The target is a DsrE family protein. Its binding site is a largely helical surface, rich in acidic side chains and bordered by strands and loops.

Target sequence: MSGTADSDVDSLGIVLETADPERAWNAFRLGITALEDGKDVSVFLLGEGVEAEEITDHDEFDVRARMEAFDEAGGQLLACGTCLEIRNSEGSDVCPVSTMSDLLDVVTTSDRVLTIG

Starting antibody Fv: VH: QVQLQESGPGLVKPSETLSLTCTVSGGSSFSSRTKLGWIRQPPGKGLEWIGSIRGSGRTYYNPSLKSRVTISVDTSKNQFSLKMNSMTAADTAVYYCARRGEYYSSEFFYRDYGDFAYWGQGTLVTVSS VL: QSALTQPPSVSGAPGQRVAISCTGSSANIGSRSQVHWYQQLPRTAPKLLIYGNNKRASGVPDRFSGSQSGTSASLVITGLQPEDEADYFCQSFLAYDIVWVFGTGTKVTVL

Backbone model:
Amino acid sequence: MSGTADSDVDSLGIVLETADPERAWNAFRLGITALEDGKDVSVFLLGEGVEAEEITDHDEFDVRARMEAFDEAGGQLLACGTCLEIRNSEGSDVCPVSTMSDLLDVVTTSDRVLTIG
Amino acid sequence: QVQLQESGPGLVKPSETLSLTCTVSGGSSFSSRTKLGWIRQPPGKGLEWIGSIRGSGRTYYNPSLKSRVTISVDTSKNQFSLKMNSMTAADTAVYYCARRGEYYSSEFFYRDYGDFAYWGQGTLVTVSS
Amino acid sequence: QSALTQPPSVSGAPGQRVAISCTGSSANIGSRSQVHWYQQLPRTAPKLLIYGNNKRASGVPDRFSGSQSGTSASLVITGLQPEDEADYFCQSFLAYDIVWVFGTGTKVTVL
Repeated sequence: MSGTADSDVDSLGIVLETADPERAWNAFRLGITALEDGKDVSVFLLGEGVEAEEITDHDEFDVRARMEAFDEAGGQLLACGTCLEIRNSEGSDVCPVSTMSDLLDVVTTSDRVLTIG
Repeated sequence: QVQLQESGPGLVKPSETLSLTCTVSGGSSFSSRTKLGWIRQPPGKGLEWIGSIRGSGRTYYNPSLKSRVTISVDTSKNQFSLKMNSMTAADTAVYYCARRGEYYSSEFFYRDYGDFAYWGQGTLVTVSS
Repeated sequence: QSALTQPPSVSGAPGQRVAISCTGSSANIGSRSQVHWYQQLPRTAPKLLIYGNNKRASGVPDRFSGSQSGTSASLVITGLQPEDEADYFCQSFLAYDIVWVFGTGTKVTVL
């Protein structure tokens, strides 16, 4: 079969700006699916999005479980440090604190970027 | 260049607890993102994943073994360990420790495909009555 | 969990092509899952050959190749050499469940 890439998209950046359980859950589902398709994926938690990891044990949308799966599949997960400080939060063991410079790197190095707000 | 070595007793009595340690050398020191695993192989049979652990201490276990397995990590010693309770003759196997592969596509992106890139030599554990 | 199914053995003469199948269910190998392959020479630890379906590990000759389609994966050895006589195992990683599943193993005999 053909050895050429179907789309020339090898990397995906996702900026998650919401803590809505279903939207955050689906953002990580997309990320895992893209990793399984062989793409590089970064998820950057911005604004309210930094609260997504606190969504645990949700009957339908266990965001923390999906974040762990994303990390174990080799995804790159980053969180806005200033956004965490404003909320008096330090983040978690799955999501290192990052900067606007790191967000710029996600945006400028990914073949595609989308935001989920 | 990454090297793993299992250590522990080669003989365990039925109903007792197996305790093994894996020392990792020759590569970078453990970080919270270092990813490791234990796999076993009964003589003449196939490979069975026991469990995985990160340098942070986060663990994942084979559902069929979960009730009697504990894996832990000591990042200061670059070691991680396996404890398995209630050993029986069916647990006689070569036990391997392993480290997950990390692959860089750029200075910014890396991938972990879920493979075990580096393996220890294995240690035979016999459970005898 | 169920192991991935492999033929117990395959054989070929030097220079020939052999193929090893690795078959699962949608729970063990999905259409987008990553399958890895290991070579285990007698009395040695497994050694990674192929990762991510079709990527050769460092130092692995071009005569080894892998592919995946549907709930099945395949390892192909072309130009079979006597030193290829070994056991071969496939393995999947189920990212959503965070579970590793190995195949039953295939003995390759070089005639």

Numbering runs sequentially along each chain; binder residues are labelled VH or VL, and unlabelled residues belong to the target. All structures and affinities here are predictions, with no experiment behind them.

At the start, VH Arg33, VH Arg54, VH Arg58 and VH Arg100 form salt bridges with the patch of Glu68, Asp71 and Glu72. VL Arg32 pairs with Asp37, while VH CDR3 reaches Asp40. Each variant is built on and compared with the reference, the best design so far.

Changing VH Asp112 to Asn and VL Tyr96 to Glu gives higher predicted affinity. The tyrosine packs against Ile32 and Arg66 and hydrogen-bonds to Thr33 and the Arg29 backbone; the glutamate instead makes a salt bridge and a backbone hydrogen bond with Arg66. VH position 112 only grazes the target either way, though removing its charge near Glu72 may ease repulsion. Neither change is isolated, and both enter the reference.

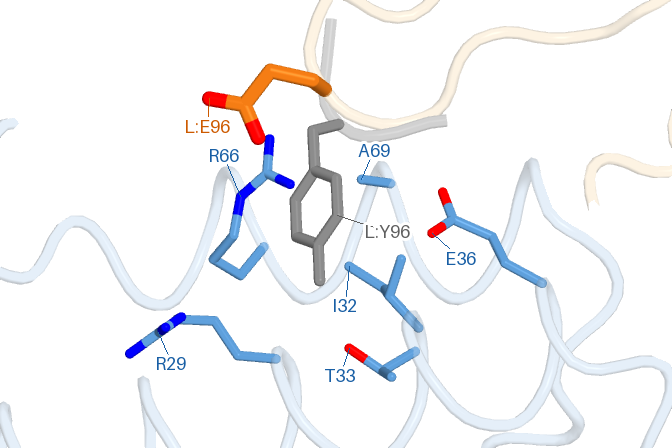
VL Tyr96 to Glu, with the old side chain gray, the new one orange, and target residues including Ile32, Thr33 and Arg66 blue. Dashes in these pictures mark polar contacts in a single prediction; a bond that most other predictions lack is treated as absent in the text.

With VH Ser56 to Thr and VL Arg32 to Leu, predicted affinity is lower. Threonine preserves the serine's hydrogen bond and packing with Asp93. Leucine, however, gives up the arginine's salt bridge to Asp37 and its packing against Glu36 and Asp37. Losing a positive charge beside these acids is the likelier cause, although VH Arg33 also loses bonds. The reference stays.

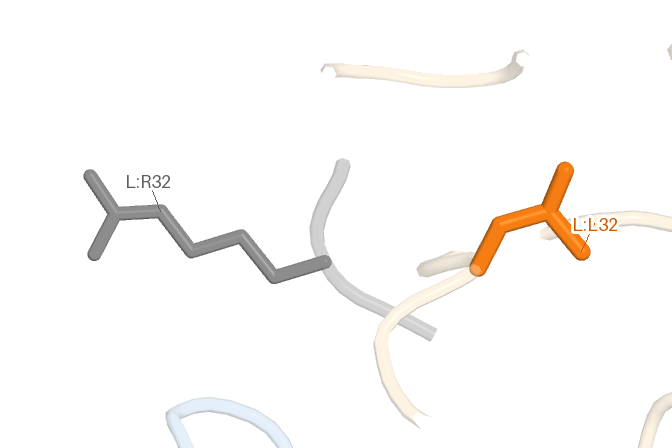
VL Arg32 to Leu, with the old binder overlaid on the new pose and no target residue near enough to draw.

VH Glu102 to Gly yields higher predicted affinity and is carried forward. Neither residue touches the target steadily, so direct contacts do not explain the gain. Glycine may help by removing a negative charge or by letting the loop settle differently: VH Asn112 gains a hydrogen bond to Gly74, backbone to backbone.

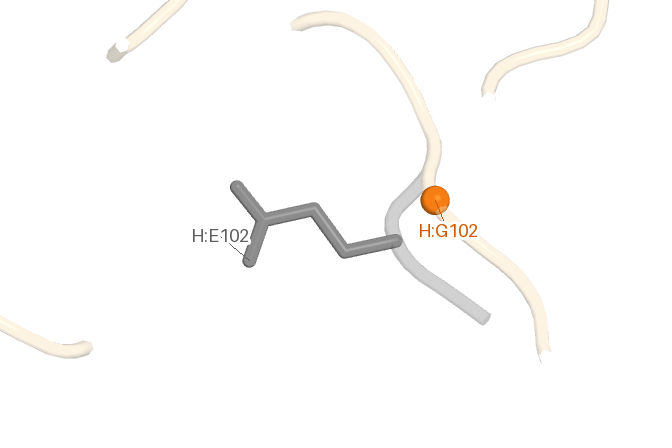
VH Glu102 to Gly, with no target residue close enough to show.

The variant combining VH Tyr110 to Asp with VL Ile98 to Thr has far lower predicted affinity and is dropped. In the reference, the tyrosine brushes Gly74 and Gln76, and the isoleucine rests against Glu68 and Ala69. The variant cannot be placed reliably on the target, so its contacts are unknown. Added negative charge and reduced hydrophobic surface are both plausible costs.

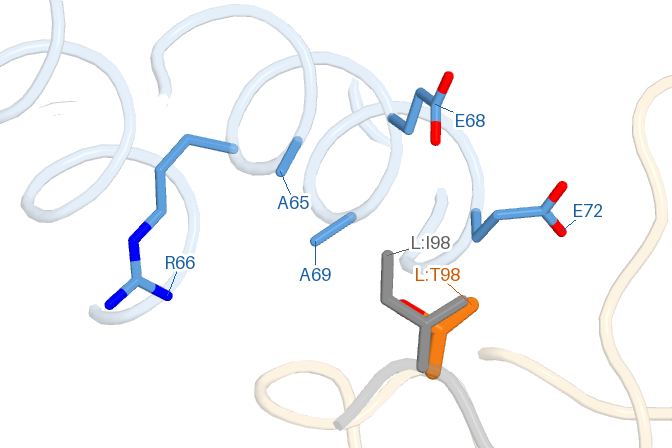
VL Ile98 to Thr, shown with Glu68, Ala69 and Glu72.

Together, VH Arg33 to Leu, VH Tyr110 to Trp and VH Asn112 to Trp make predicted affinity much lower. The arginine packs against Asp93 and Pro96, whereas leucine hardly reaches Asp93. VH Trp110 stays as peripheral as the tyrosine, and VH Trp112 trades the backbone hydrogen bond with Gly74 for packing. This variant alone cannot apportion the loss, and none of its changes is kept.

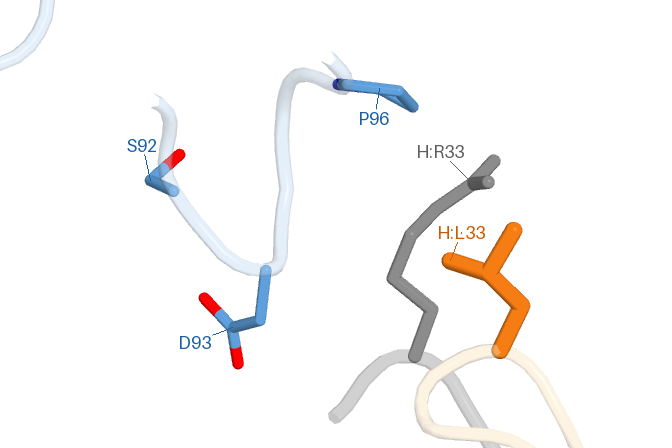
VH Arg33 to Leu in the triple variant, beside Ser92, Asp93 and Pro96.

After VH Tyr60 to Lys, predicted affinity is far lower, so the tyrosine remains. It packs against and hydrogen-bonds to Glu68, while lysine finds no stable contact. A positive charge might seem suited to this acidic patch, but the rigid ring probably positions its hydroxyl in a way a flexible chain cannot copy.

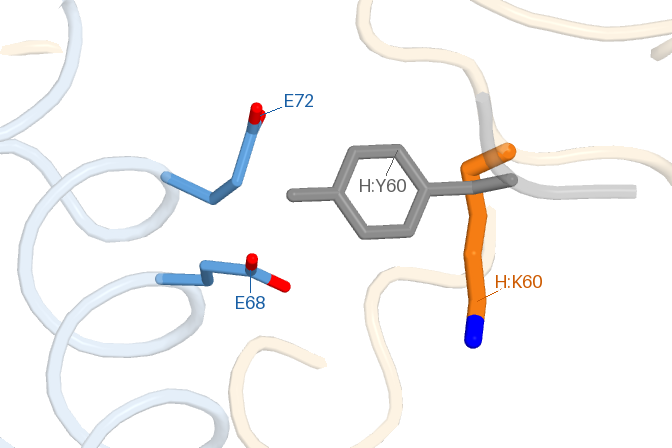
VH Tyr60 to Lys, with Glu68 and Glu72.

On its own, VH Arg33 to Leu gives lower predicted affinity and is set aside. Packing against Asp93 and Pro96 fades to a light touch, suggesting that leucine lacks the reach and charge this loop favors. The drop is smaller than in the triple variant, so one or both tryptophans there probably add a cost.

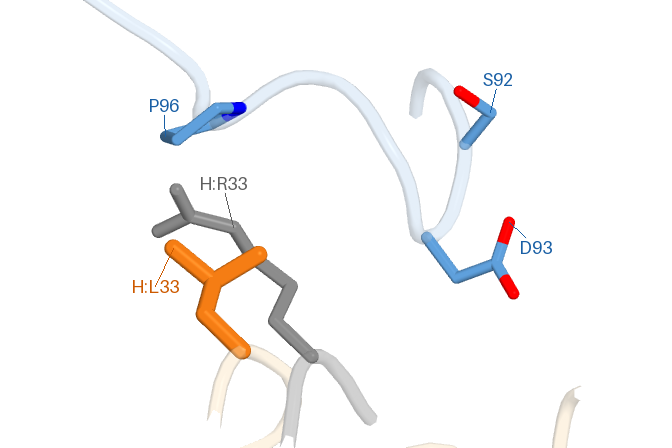
VH Arg33 to Leu alone, beside Ser92, Asp93 and Pro96.

VL Trp100 to His leaves predicted affinity much lower. Tryptophan lies against Glu72, but the smaller histidine makes no lasting contact. VH Arg54, VH Arg111 and VH Asn112 also lose hydrogen bonds to the target backbone, so the large ring may support the surrounding interface. The reference keeps it.

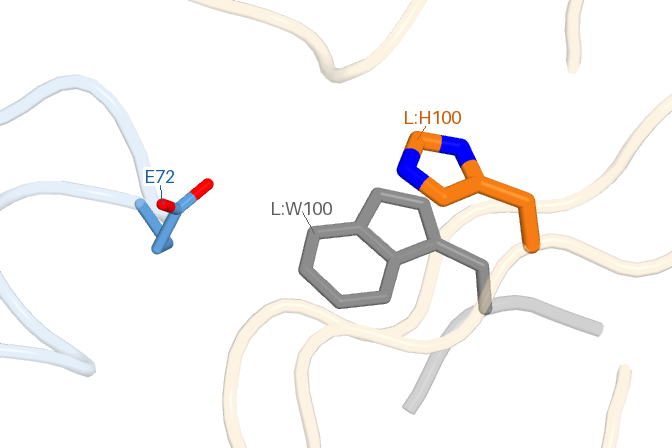
VL Trp100 to His, with Glu72.

For VH Lys35 to Arg, predicted affinity is lower. Lysine forms a salt bridge with Asp71 and packs against Glu72; arginine bridges to both. Meanwhile, VH Arg54 loses its salt bridge to Asp93 and its hydrogen bond to the Glu68 backbone. The bulkier group may disturb its neighbors more than it helps, and lysine is retained.

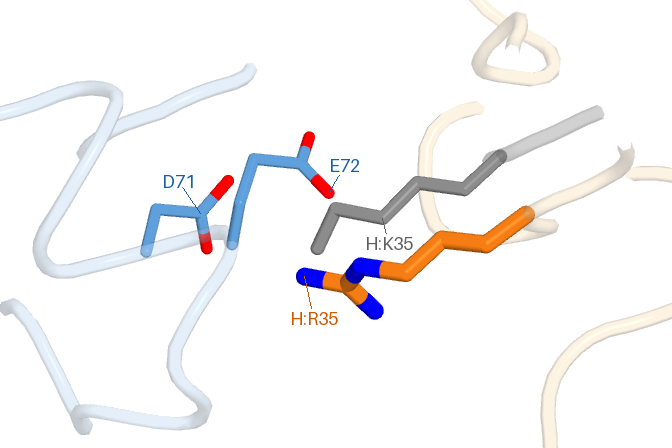
VH Lys35 to Arg, with Asp71 and Glu72.

Changing VH Ser32 to Asp, VL Gln34 to Leu and VL Glu96 to Phe brings higher predicted affinity, and all three join the reference. The first position still packs against Asp93, and the second still only skims Leu35, Glu36 and Gly38. Phenylalanine replaces a backbone hydrogen bond to Arg66 with packing against Arg29, Ile32 and Arg66. A ring plausibly suits the isoleucine and the arginines' hydrocarbon stems, but its contribution is not isolated.

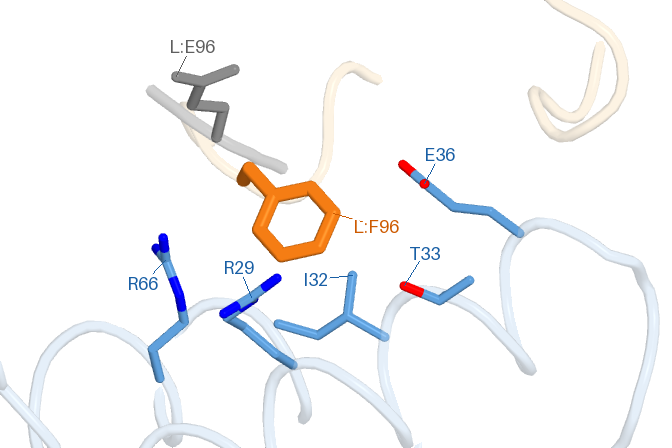
VL Glu96 to Phe, with target residues including Arg29, Ile32 and Arg66.

Pairing VL Phe93 to Leu with VL Trp100 to Arg results in lower predicted affinity. Leucine keeps the phenylalanine's contact with Ala73 but loses Glu72. Arginine forms a salt bridge with Glu72, which the tryptophan only brushes in this reference. The binder also shifts on the target, and the new bridge apparently fails to compensate. Neither change is kept.

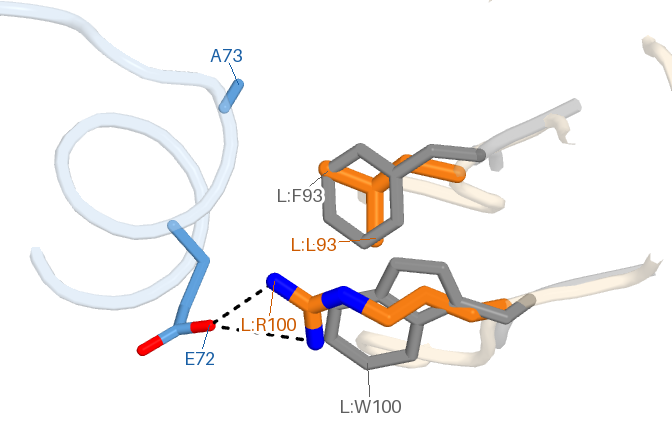
VL Phe93 to Leu and VL Trp100 to Arg, with Glu72 and Ala73.

When VH Ser56 to Trp accompanies VL Trp100 to Arg, predicted affinity is far lower. The arginine again pairs with Glu72, and the binder again shifts. Serine's hydrogen bond and packing with Asp93 give way to a glancing contact, suggesting that a bulky ring fits poorly there. The reference stands.

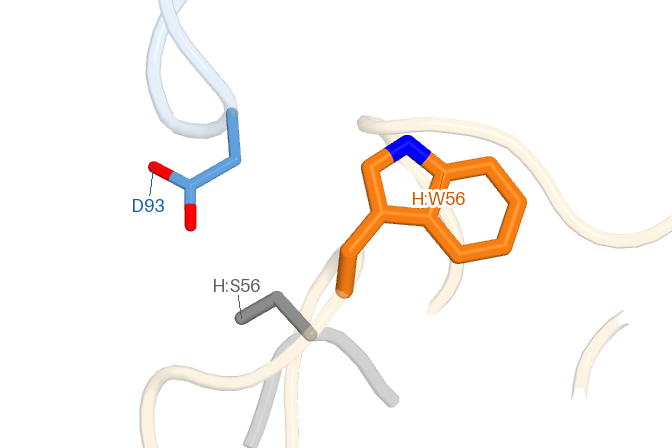
VH Ser56 to Trp, with Asp93.

VL Ser31 to Ala leaves predicted affinity essentially unchanged and is not adopted. Neither side chain holds a steady contact with the target, which probably explains why removing the hydroxyl matters so little.

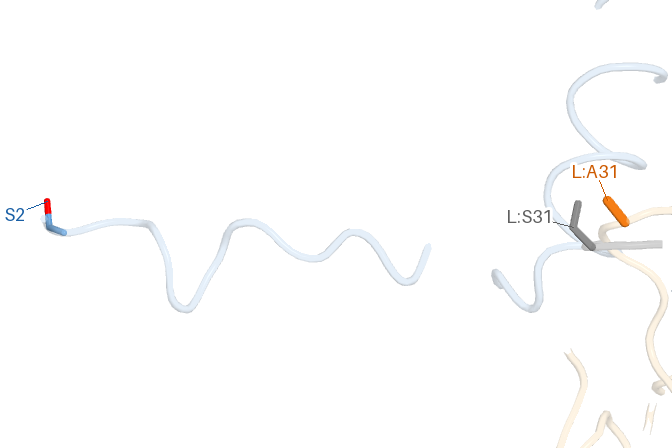
VL Ser31 to Ala, with Ser2 of the target.

With VH Arg111 to Tyr, VL Ser33 to Asp and VL Leu34 to Lys, predicted affinity is much lower. Tyrosine packs against Asp40 and Gly74 but loses the arginine's salt bridge to Asp40 and hydrogen bonds to the Lys39 and Ala73 backbones. Aspartate puts a negative charge near Glu36, which serine merely grazes, while VL position 34 remains marginal. Lost bonds and repulsion may both contribute, and all three changes are discarded.

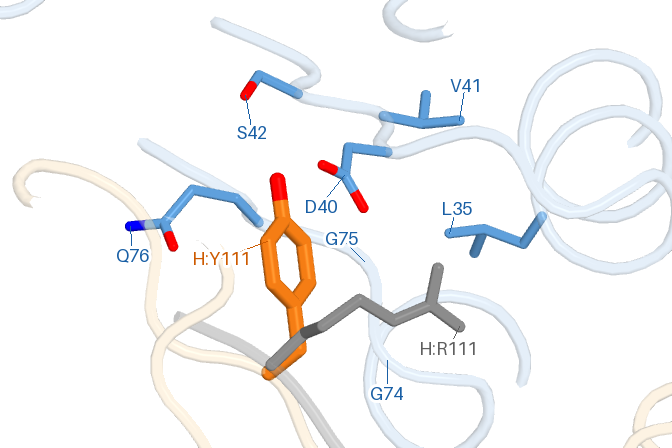
VH Arg111 to Tyr, with target residues including Leu35, Asp40 and Gly74.

The best design overall carries VH Ser32 to Asp, VH Glu102 to Gly, VH Asp112 to Asn, VL Gln34 to Leu and VL Tyr96 to Phe. Its predicted affinity is far higher than the starting design's, and its interface is modelled with confidence.

Final sequence: VH: QVQLQESGPGLVKPSETLSLTCTVSGGSSFSDRTKLGWIRQPPGKGLEWIGSIRGSGRTYYNPSLKSRVTISVDTSKNQFSLKMNSMTAADTAVYYCARRGGYYSSEFFYRNYGDFAYWGQGTLVTVSS VL: QSALTQPPSVSGAPGQRVAISCTGSSANIGSRSLVHWYQQLPRTAPKLLIYGNNKRASGVPDRFSGSQSGTSASLVITGLQPEDEADYFCQSFLAFDIVWVFGTGTKVTVL

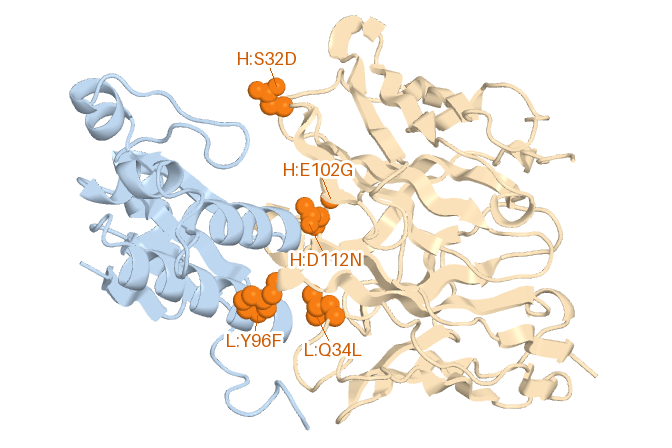
The final complex, with the target pale blue, the binder pale orange and side chains that differ from the start as orange spheres.

For this target, the predictions favor well-placed positive charges: arginines at VH positions 33, 54, 58 and 100 and lysine at VH position 35 around Glu68, Asp71, Glu72 and Asp93, plus VH Arg111 at Asp40 and VL Arg32 at Asp37. They also favor aromatic or hydrophobic side chains along the helix bearing Glu72, supplied by VH Tyr60, VL Phe93, VL Ile98 and VL Trp100. On the evidence of combined changes, a small polar residue suits VH position 56, and phenylalanine suits VL position 96.

The predictions disfavor removing contacting arginines, swapping interface rings for charges, and enlarging VH Lys35 to Arg. Acidic residues in VH CDR3 or beside Glu36 also appear unfavorable, although VH Asp32 shows that the modelled interface can accommodate one elsewhere.